Side-chain swaps in an antibody Fv against ribosomal protein bL21

The target is bacterial large ribosomal subunit protein bL21: MYAVIKTGGKQYRVQEGDTLRVEKLDGNVGDEITISEVLMIGGETPKVGLPFVESASVVARIVEHGRGRKVISFKKRPRGWKKIRGHRQPYTALKIEKIVG

The starting Fv, numbered sequentially along each chain, is: VH: QVQLQESGPGLVAPSQSLSITCTVSGFYIRYHDMNWVRQPPGKGLEWLGMINSAGSTYYNSALKSRLSISKDNSKSQVFLKMNSLHTDDTARYYCARIALLGESYWGQGTTLTVSS VL: DIVLTQSPASLSASVGETVTITCRASGNVNGFLAWYQQKQGKSPQLLVYYGSDLLDGVPSRFSGSGSGTQYSLKINSLQPEDFGSYYCQHSYLGPWTFGGGTKLEIK

Predicted complex (target, then binder):
């Protein structure tokens, strides 16, 4: 059984026991949260939401807040290379504990 | 550190409406199912309804026509409205975060008396 | 809505006895059944969630069991602080519900 959830404007296909990185959420490491924006439940008795599957939810735990890979941009110019600019995307890592649906 | 505090009118006449506010601290209501539960004097617990983390509402079927639950995530507040009150609606009204797994948190409740 | 039928409605027992309270659901709640204790004048307190998982800090003399539509709370070697009311509650699908309660009194 799997679910397609929506958080931070992005969609994720998840199973119980998965760890995934999502757009940064509020809260502390160790906090349990409930994701109710469930677009689909897949498996033996599949369900598709319009837009969300009724009464479905995914229970997850915050295991990490972090920053992703560095994104670097620069341009070559007639007088040499422009300054390198770095940026790292904030994320929250979630452990999927239970899919209810 | 987690606190839920209900605030309501205390005494209301029959046929009037009830409005109760739950003010939450210690967690972000955006990420949880928030519930209303009542208990008439000397009787058991009755689930009234909830608003889930997506903002969808679910109600006790017997009371659904009279109930409305809403929230304001930025103010950390959950609201209960109940219309067309009867004396049988006299009860203690609780706000609660009832988890699917693990901890649940309850306010102390606020008493509503419906009387002429 | 799923109806939760608790049995017995009331129970008298002595300190040191073992008691069992049952909760029967009118439909499958898929293990999403919790047990609460409520002492007079206080808010309900969670004891057991997900059928059999004991909340941290709850004494090990409490145990939950069951599956599907049949669930039980067992209290071994009753202590004076265990007297009060007990409720089962489901959180599976649709509207949630509480059982009718069981009042546990000292004999």
């Amino acid at each position: 059984m799997y679910a397609v959830i929506k958080t931070g404007g992005k969609q994720y296909r998840v199973q119980e026991g998965d760890t995934l990185r999502v757009e940064k959420l509020d809260g502390n490491v160790g906090d349990e949260i409930t994701i109710s924006e469930v677009l689909m439940i897949g498996g033996e008795t599949p369900k598709v939401g319009l837009p969300f599957v009724e009464s479905a939810s995914v229970v997850a735990r915050i295991v990490e807040h972090g920053r992703g890979r560095k994104v670097i941009s620069f341009k070559k110019r007639p007088r040499g290379w422009k300054k390198i600019r770095g940026h790292r995307q904030p994320y929250t890592a979630l452990k999927i504990e239970k899919i209810v649906g | 550190q987690v606190q839920l505090q209900e605030s309501g009118p205390g005494l209301v006449a029959p046929s009037q409406s009830l409005s109760i506010t739950c003010t939450v601290s210690g967690f972000y209501i955006r990420y949880h199912d928030m519930n209303w539960v009542r208990q008439p004097p000397g009787k058991g617990l009755e689930w009234l309804g909830m608003i889930n983390s997506a903002g969808s509402t679910y109600y006790n079927s017997a009371l659904k026509s009279r109930l409305s639950i809403s929230k304001d995530n930025s103010k950390s507040q959950v609201f209960l409205k109940m219309n067309s009150l009867h004396t049988d609606d006299t009860a203690r009204y609780y706000c609660a975060r009832i988890a699917l797994l693990g901890e649940s948190y309850w306010g102390q409740g606020t008493t509503l008396t419906v009387s002429s | 809505d799923i109806v939760l039928t608790q049995s017995p409605a009331s129970l008298s027992a002595s300190v040191g006895e073992t008691v069992t309270i049952t909760c029967r659901a009118s439909g499958n709640v898929n293990g999403f059944l919790a047990w609460y204790q409520q002492k007079q004048g206080k808010s309900p307190q969670l004891l057991v969630y997900y059928g059999s998982d004991l909340l941290d800090g709850v004494p090990s003399r409490f145990s939950g069991s069951g599956s599907g539509t049949q669930y039980s709370l067992k209290i071994n070697s009753l202590q004076p602080e265990d007297f009060g009311s007990y409720y089962c509650q489901h959180s599976y699908l649709g509207p949630w519900t509480f059982g009718g309660g069981t009042k546990l009194e000292i004999k």

Every structure and outcome here is a computed prediction, with no experimental measurement behind it.

Trial 1. If heavy Y31V/S53D is introduced, the predicted verdict for binding is severe impairment. In the starting design, heavy Tyr31 lies against target Leu25, Asp26 and Ile33 and hydrogen-bonds to Asp26, while heavy Ser53 bonds to target Thr34 and Ser36. The variant cannot be placed reliably. Valine lacks tyrosine's reach, and aspartate cannot donate a bond as serine does, so either swap could be responsible. The starting design remains the incumbent.

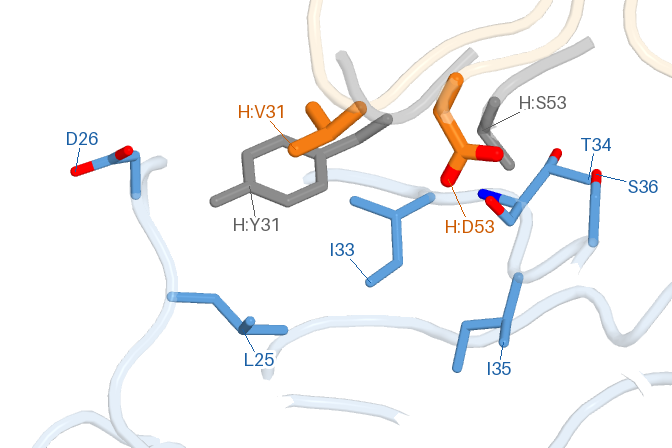
Heavy Y31V/S53D laid onto the earlier pose, with old side chains gray, new ones orange, and target residues, including Asp26, Ile33, Thr34 and Ser36, blue. Only one of the repeated predictions is pictured each time, with dashes for its possible hydrogen bonds; the text counts only contacts that most of the models share.

Trial 2. The binder with heavy S53G/L100F is expected to bind less avidly than the incumbent. Heavy Leu100 touches target Val59, and phenylalanine extends that contact to Thr34, Ser57 and Val100. Glycine at heavy 53, however, gives up the hydroxyl and holds target Ser36 only through its backbone. The added packing may not repay the lost polar bonds.

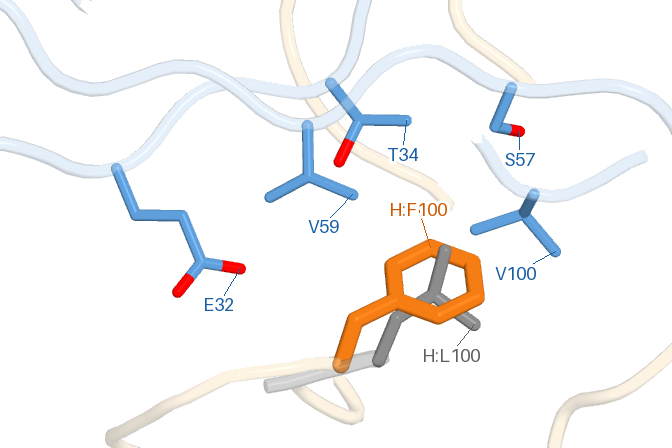
Heavy L100F beside target Thr34, Ser57, Val59 and Val100.

Trial 3. The heavy N52H variant is predicted to lose much of its affinity. Heavy Asn52 rests against target Ser36, and with histidine there the complex has no dependable arrangement. This swap alone is responsible, perhaps because the ring is too bulky for the space the amide fills.

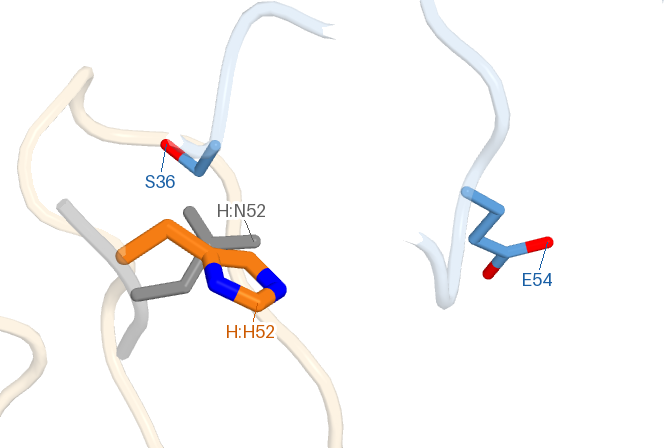
Heavy N52H near target Ser36 and Glu54.

Trial 4. With light F32E, the computed verdict is a large impairment of binding. Light Phe32 covers target Lys98 and Val100, whereas the glutamate variant finds no convincing fit. A nearby lysine might seem to invite an acid, but this spot appears to need a nonpolar cover for the valine and the lysine's hydrocarbon stem.

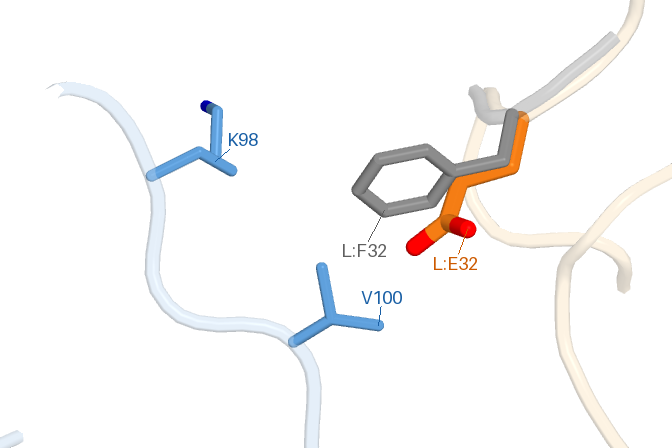
Light F32E laid onto the earlier pose, with target Lys98 and Val100.

Trial 5. The binder with light F32I should, by prediction, bind far less avidly than the incumbent. Isoleucine keeps the contact with target Val100 but loses Lys98, and heavy Glu103 now sits close to the like-charged target Glu32. Hydrophobicity alone seems insufficient at light 32, where the breadth of the ring probably matters.

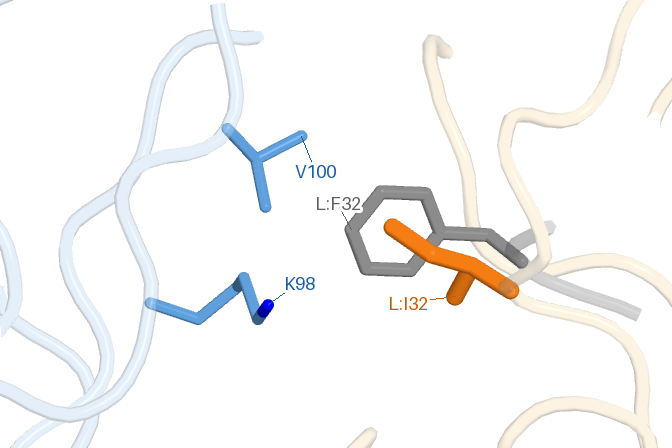
Light F32I beside target Lys98 and Val100.

Trial 6. The variant with heavy Y31F and light Y92I is predicted to lose affinity sharply. The first swap removes the hydroxyl available to target Asp26, and the second removes a ring lying on target Val100. No trustworthy complex emerges, so the new contacts are unknown and the loss cannot be divided between the swaps.

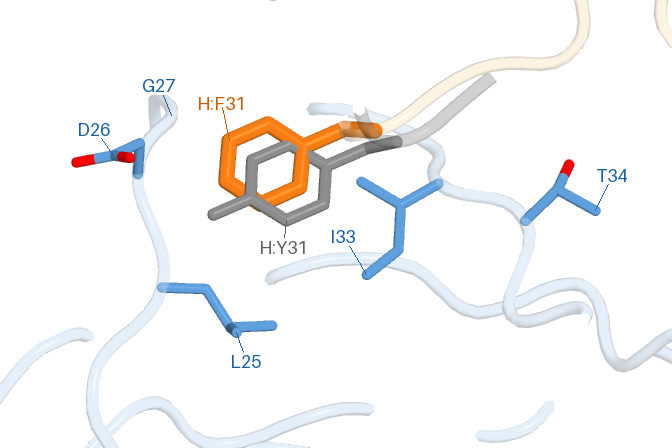
Heavy Y31F laid onto the earlier pose, with target Leu25, Asp26 and Ile33.

Trial 7. If heavy S53T is introduced, the predicted verdict for binding is improvement. Threonine keeps serine's hydrogen bonds to the backbone of target Thr34 and Ser36 and to the Ser36 side chain. It also packs against target Thr34, while neighbouring heavy Ala54 picks up target Glu37. The extra methyl group plausibly fills space without disturbing the polar network. This variant becomes the incumbent.

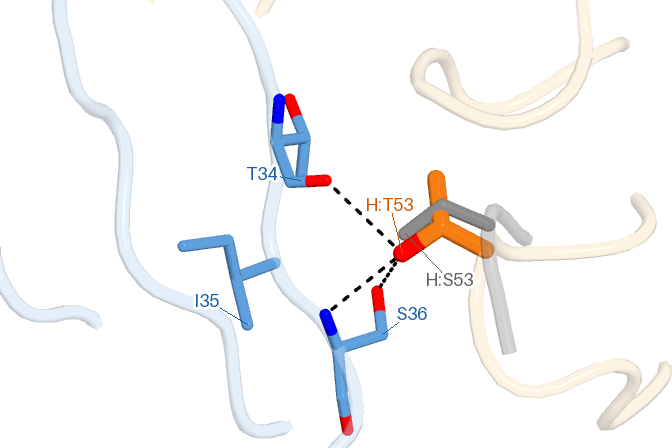
Heavy S53T against target Thr34, Ile35 and Ser36.

Trial 8. The binder with heavy Y28R/D33Y is expected to bind far less avidly than the incumbent. Heavy Arg28 gains a salt bridge to target Asp26 but drops tyrosine's contact with Gly27. Heavy Tyr33 presses on target Thr34, which aspartate only grazed, and heavy Thr53 loses its own packing there. The new ring may be crowding out a more useful contact, though neither swap is tested alone.

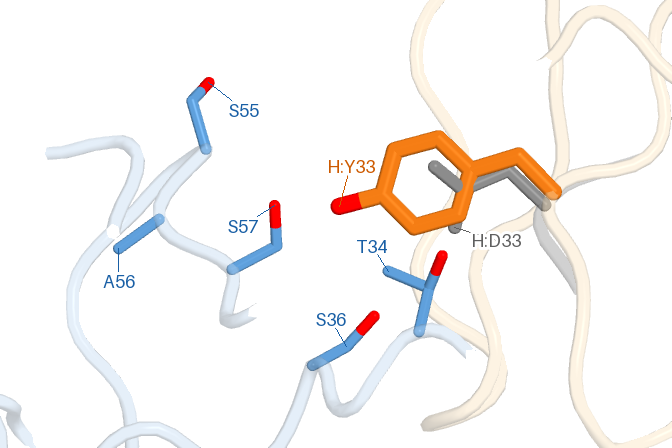
Heavy D33Y near target Thr34, Ser36 and Ser57.

Trial 9. The heavy D33N/L100R variant is predicted to gain affinity. Heavy Arg100 retains leucine's contact with target Val59, reaches Val100 and hydrogen-bonds to Ser57. Next to it, heavy Leu101 adds a backbone bond to target Glu32 and contact with Glu97. Heavy Asn33, like the aspartate, only brushes target Thr34 and Ser36. Both swaps shift the charge in the positive direction, which may suit this acidic surface, so credit belongs to the pair. They join heavy S53T in the new incumbent.

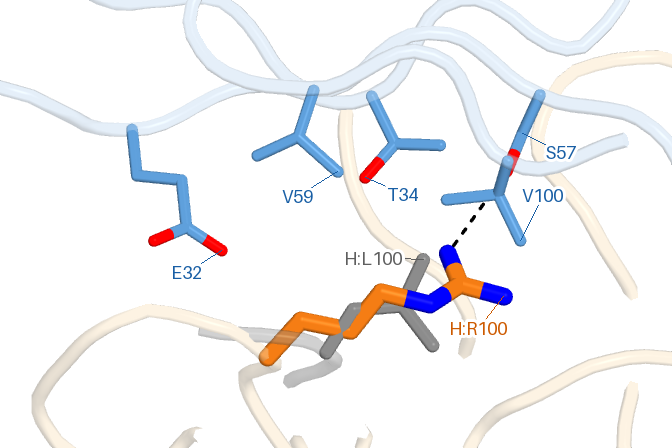
Heavy L100R among target Glu32, Ser57, Val59 and Val100.

Trial 10. With heavy A99E, the computed verdict for binding is impairment. Heavy Ala99 sits at the very edge of contact with target Glu32. Glutamate brings a negative charge close to that carboxylate, and repulsion is the likely cost.

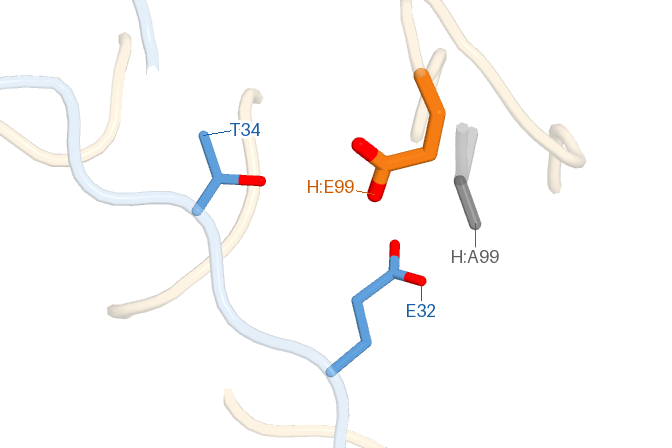
Heavy A99E near target Glu32 and Thr34.

Trial 11. The binder with light G31K/G94P should, as modelled, bind about as avidly as the incumbent. Light 31 makes no lasting contact as either residue. Proline at light 94 has no backbone NH, and it replaces glycine's hydrogen bond to target Ser55 with packing on the same residue. The exchange appears roughly even, despite some lost contact at target Val100 and Gly101. Neither swap is kept.

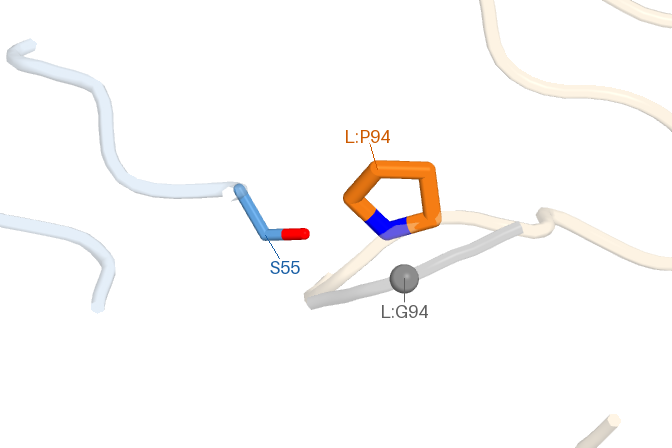
Light G94P beside target Ser55.

Trial 12. The light L55A/G94P variant is predicted to keep roughly the incumbent's affinity. Light 55 does not engage the target before or after the swap. Light Pro94 again trades a bond for packing on target Ser55, and contact at target Val100 and Gly101 again thins. A similar result with a different partner suggests that proline is tolerated here. The incumbent stays.

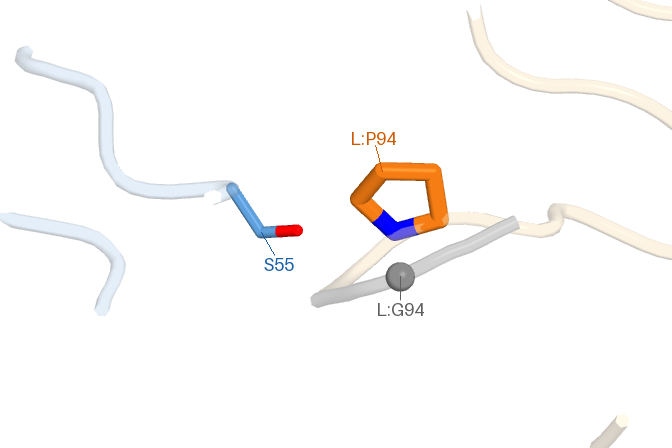
Light G94P with target Ser55.

Trial 13. If heavy Y28P and light N30R are introduced, the predicted verdict is essentially no change in binding. Proline still touches target Asp26, as heavy Tyr28 does, and light 30 remains out of steady contact. Heavy Tyr31 loses its bond to the side chain of target Asp26 but keeps the one to its backbone. That side-chain bond and the ring at heavy 28 both look dispensable. The swaps are not carried forward.

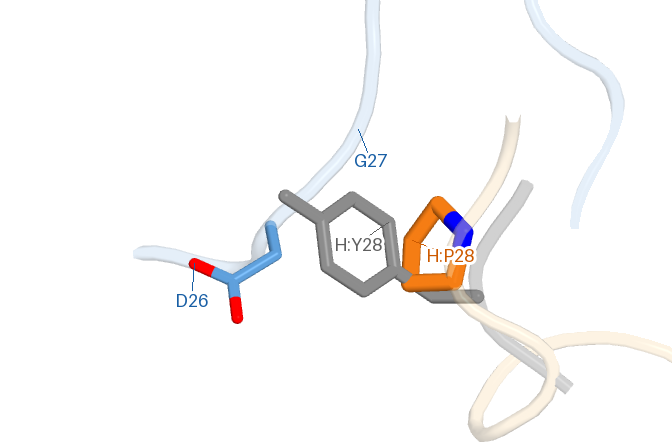
Heavy Y28P beside target Asp26 and Gly27.

Trial 14. The binder with heavy Y31S and light Y50V is expected to bind less avidly than the incumbent. Heavy Ser31 keeps contact with target Ile33 and the main-chain bond to Thr34, but no longer reaches Leu25 or Asp26. Light Val50 gives up tyrosine's hydrogen bond and packing with target Lys98. A new salt bridge from heavy Arg30 to target Asp26 and a bond from light Tyr92 to target Gly101 apparently fall short of compensating.

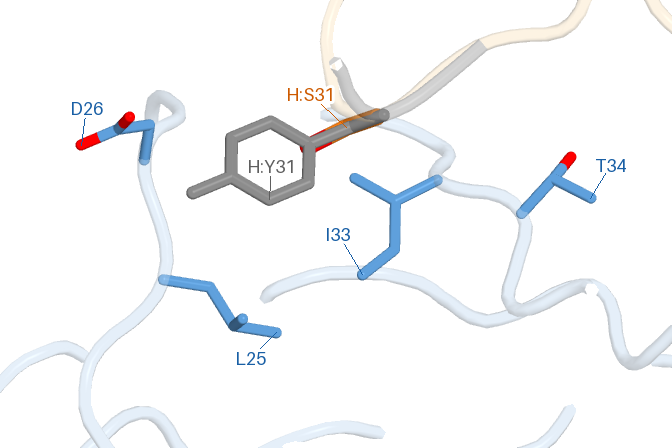
Heavy Y31S with target Leu25, Asp26, Ile33 and Thr34.

Trial 15. The heavy N33S/Y58W variant is predicted to lose a great deal of affinity. Heavy Tyr58 lies on target Glu54 and Ser55, hydrogen-bonding to the glutamate and to the serine's backbone. Tryptophan preserves the packing but neither bond, and heavy Ala54 loses contact with target Phe52. Heavy 33 is marginal either way, so the missing tyrosine hydroxyl is the likelier cause, although it is not isolated.

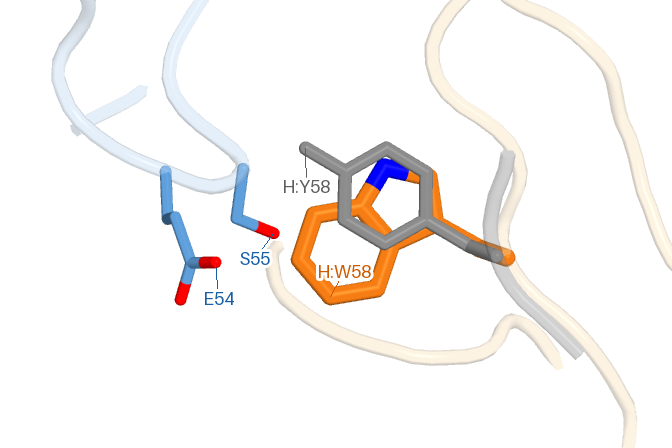
Heavy Y58W against target Glu54 and Ser55.

Trial 16. With heavy Y58S and light F32M, the computed verdict for binding is severe impairment. Methionine still spans target Lys98 and Val100, as phenylalanine does, but heavy Ser58 loses hold of target Glu54 and Ser55 altogether. Contacts elsewhere also lapse, including the bond from light Gly94 to target Ser55. This again points toward heavy Tyr58, without clearing the methionine.

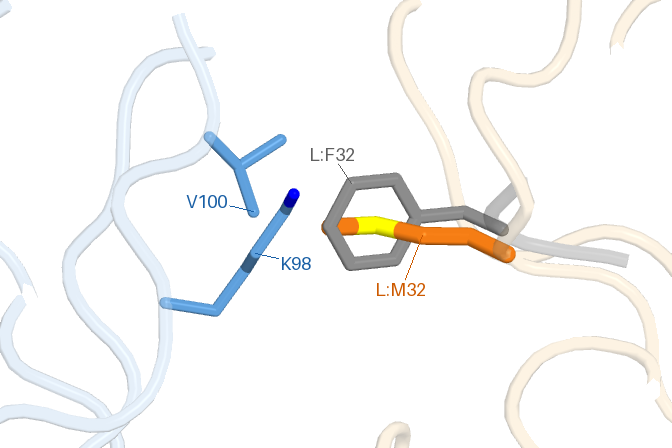
Light F32M beside target Lys98 and Val100.

Trial 17. The binder with heavy Y28F and light F32S should, by prediction, bind less avidly than the incumbent. Heavy Phe28 keeps contact with target Asp26 and adds Gly27, while light Ser32 reaches neither target Lys98 nor Val100. Since heavy 28 accepts even proline in trial 13, the loss more probably comes from removing the light-chain ring.

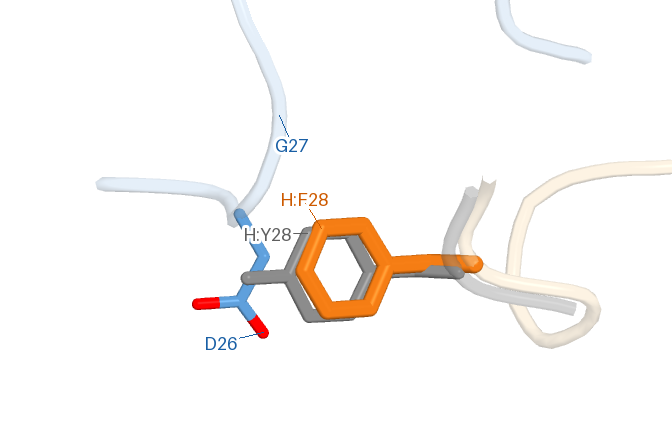
Heavy Y28F beside target Asp26 and Gly27.

Trial 18. The variant with heavy Y31V and light G94E is predicted to lose affinity. Heavy Val31 holds target Ile33 and the main-chain bond to Thr34 but leaves Leu25 and Asp26. Light Glu94 loses glycine's bond to target Ser55 and scarcely meets it. Either may contribute. The loss is milder than with the same valine in trial 1, hinting that heavy S53D did harm there, though the incumbents differ.

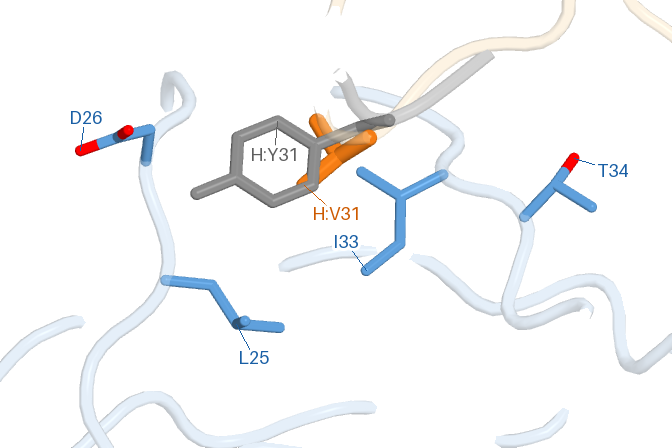
Heavy Y31V with target Leu25, Asp26, Ile33 and Thr34.

The best design overall is the incumbent from trial 9, carrying heavy D33N/S53T/L100R and an unchanged light chain. It is predicted to bind better than the start, and its interface is modelled with confidence.

Its sequence is: VH: QVQLQESGPGLVAPSQSLSITCTVSGFYIRYHNMNWVRQPPGKGLEWLGMINTAGSTYYNSALKSRLSISKDNSKSQVFLKMNSLHTDDTARYYCARIARLGESYWGQGTTLTVSS VL: DIVLTQSPASLSASVGETVTITCRASGNVNGFLAWYQQKQGKSPQLLVYYGSDLLDGVPSRFSGSGSGTQYSLKINSLQPEDFGSYYCQHSYLGPWTFGGGTKLEIK

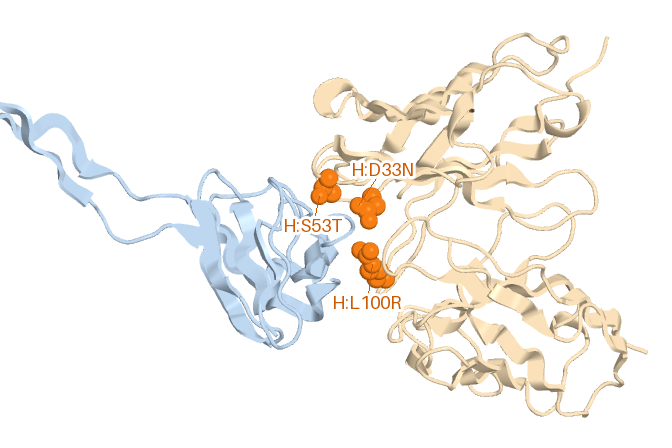
The whole final complex, with the target pale blue, the binder pale orange, and the heavy D33N/S53T/L100R side chains as orange spheres.

For this target, the predictions favor side chains that pack and hydrogen-bond at once. Threonine at heavy 53 does both along target Thr34 and Ser36, and is the only gain traced to a single swap. Tyrosine is favored at heavy 58, against target Glu54 and Ser55, and at heavy 31, against target Leu25, Asp26 and Ile33, although that evidence comes from paired swaps. Arginine at heavy 100, spanning target Ser57, Val59 and Val100, is favored together with a neutral asparagine at heavy 33.

Around target Lys98 and Val100, the predictions favor aromatic cover, most clearly phenylalanine at light 32 and more tentatively the tyrosines at light 50 and 92. Heavy 52 does better with its compact asparagine than with histidine. There appears to be some freedom at heavy 28 and at light 30, 31 and 55, and room for proline at light 94.

The predictions argue against adding acids at this interface, especially at heavy 99 beside target Glu32 and at light 32. They also discourage shrinking the central aromatics, removing the hydroxyl at heavy 53 or 58, and possibly adding bulk at heavy 33. A new salt bridge or a broader contact is no assurance of better predicted binding when existing contacts are lost along with it.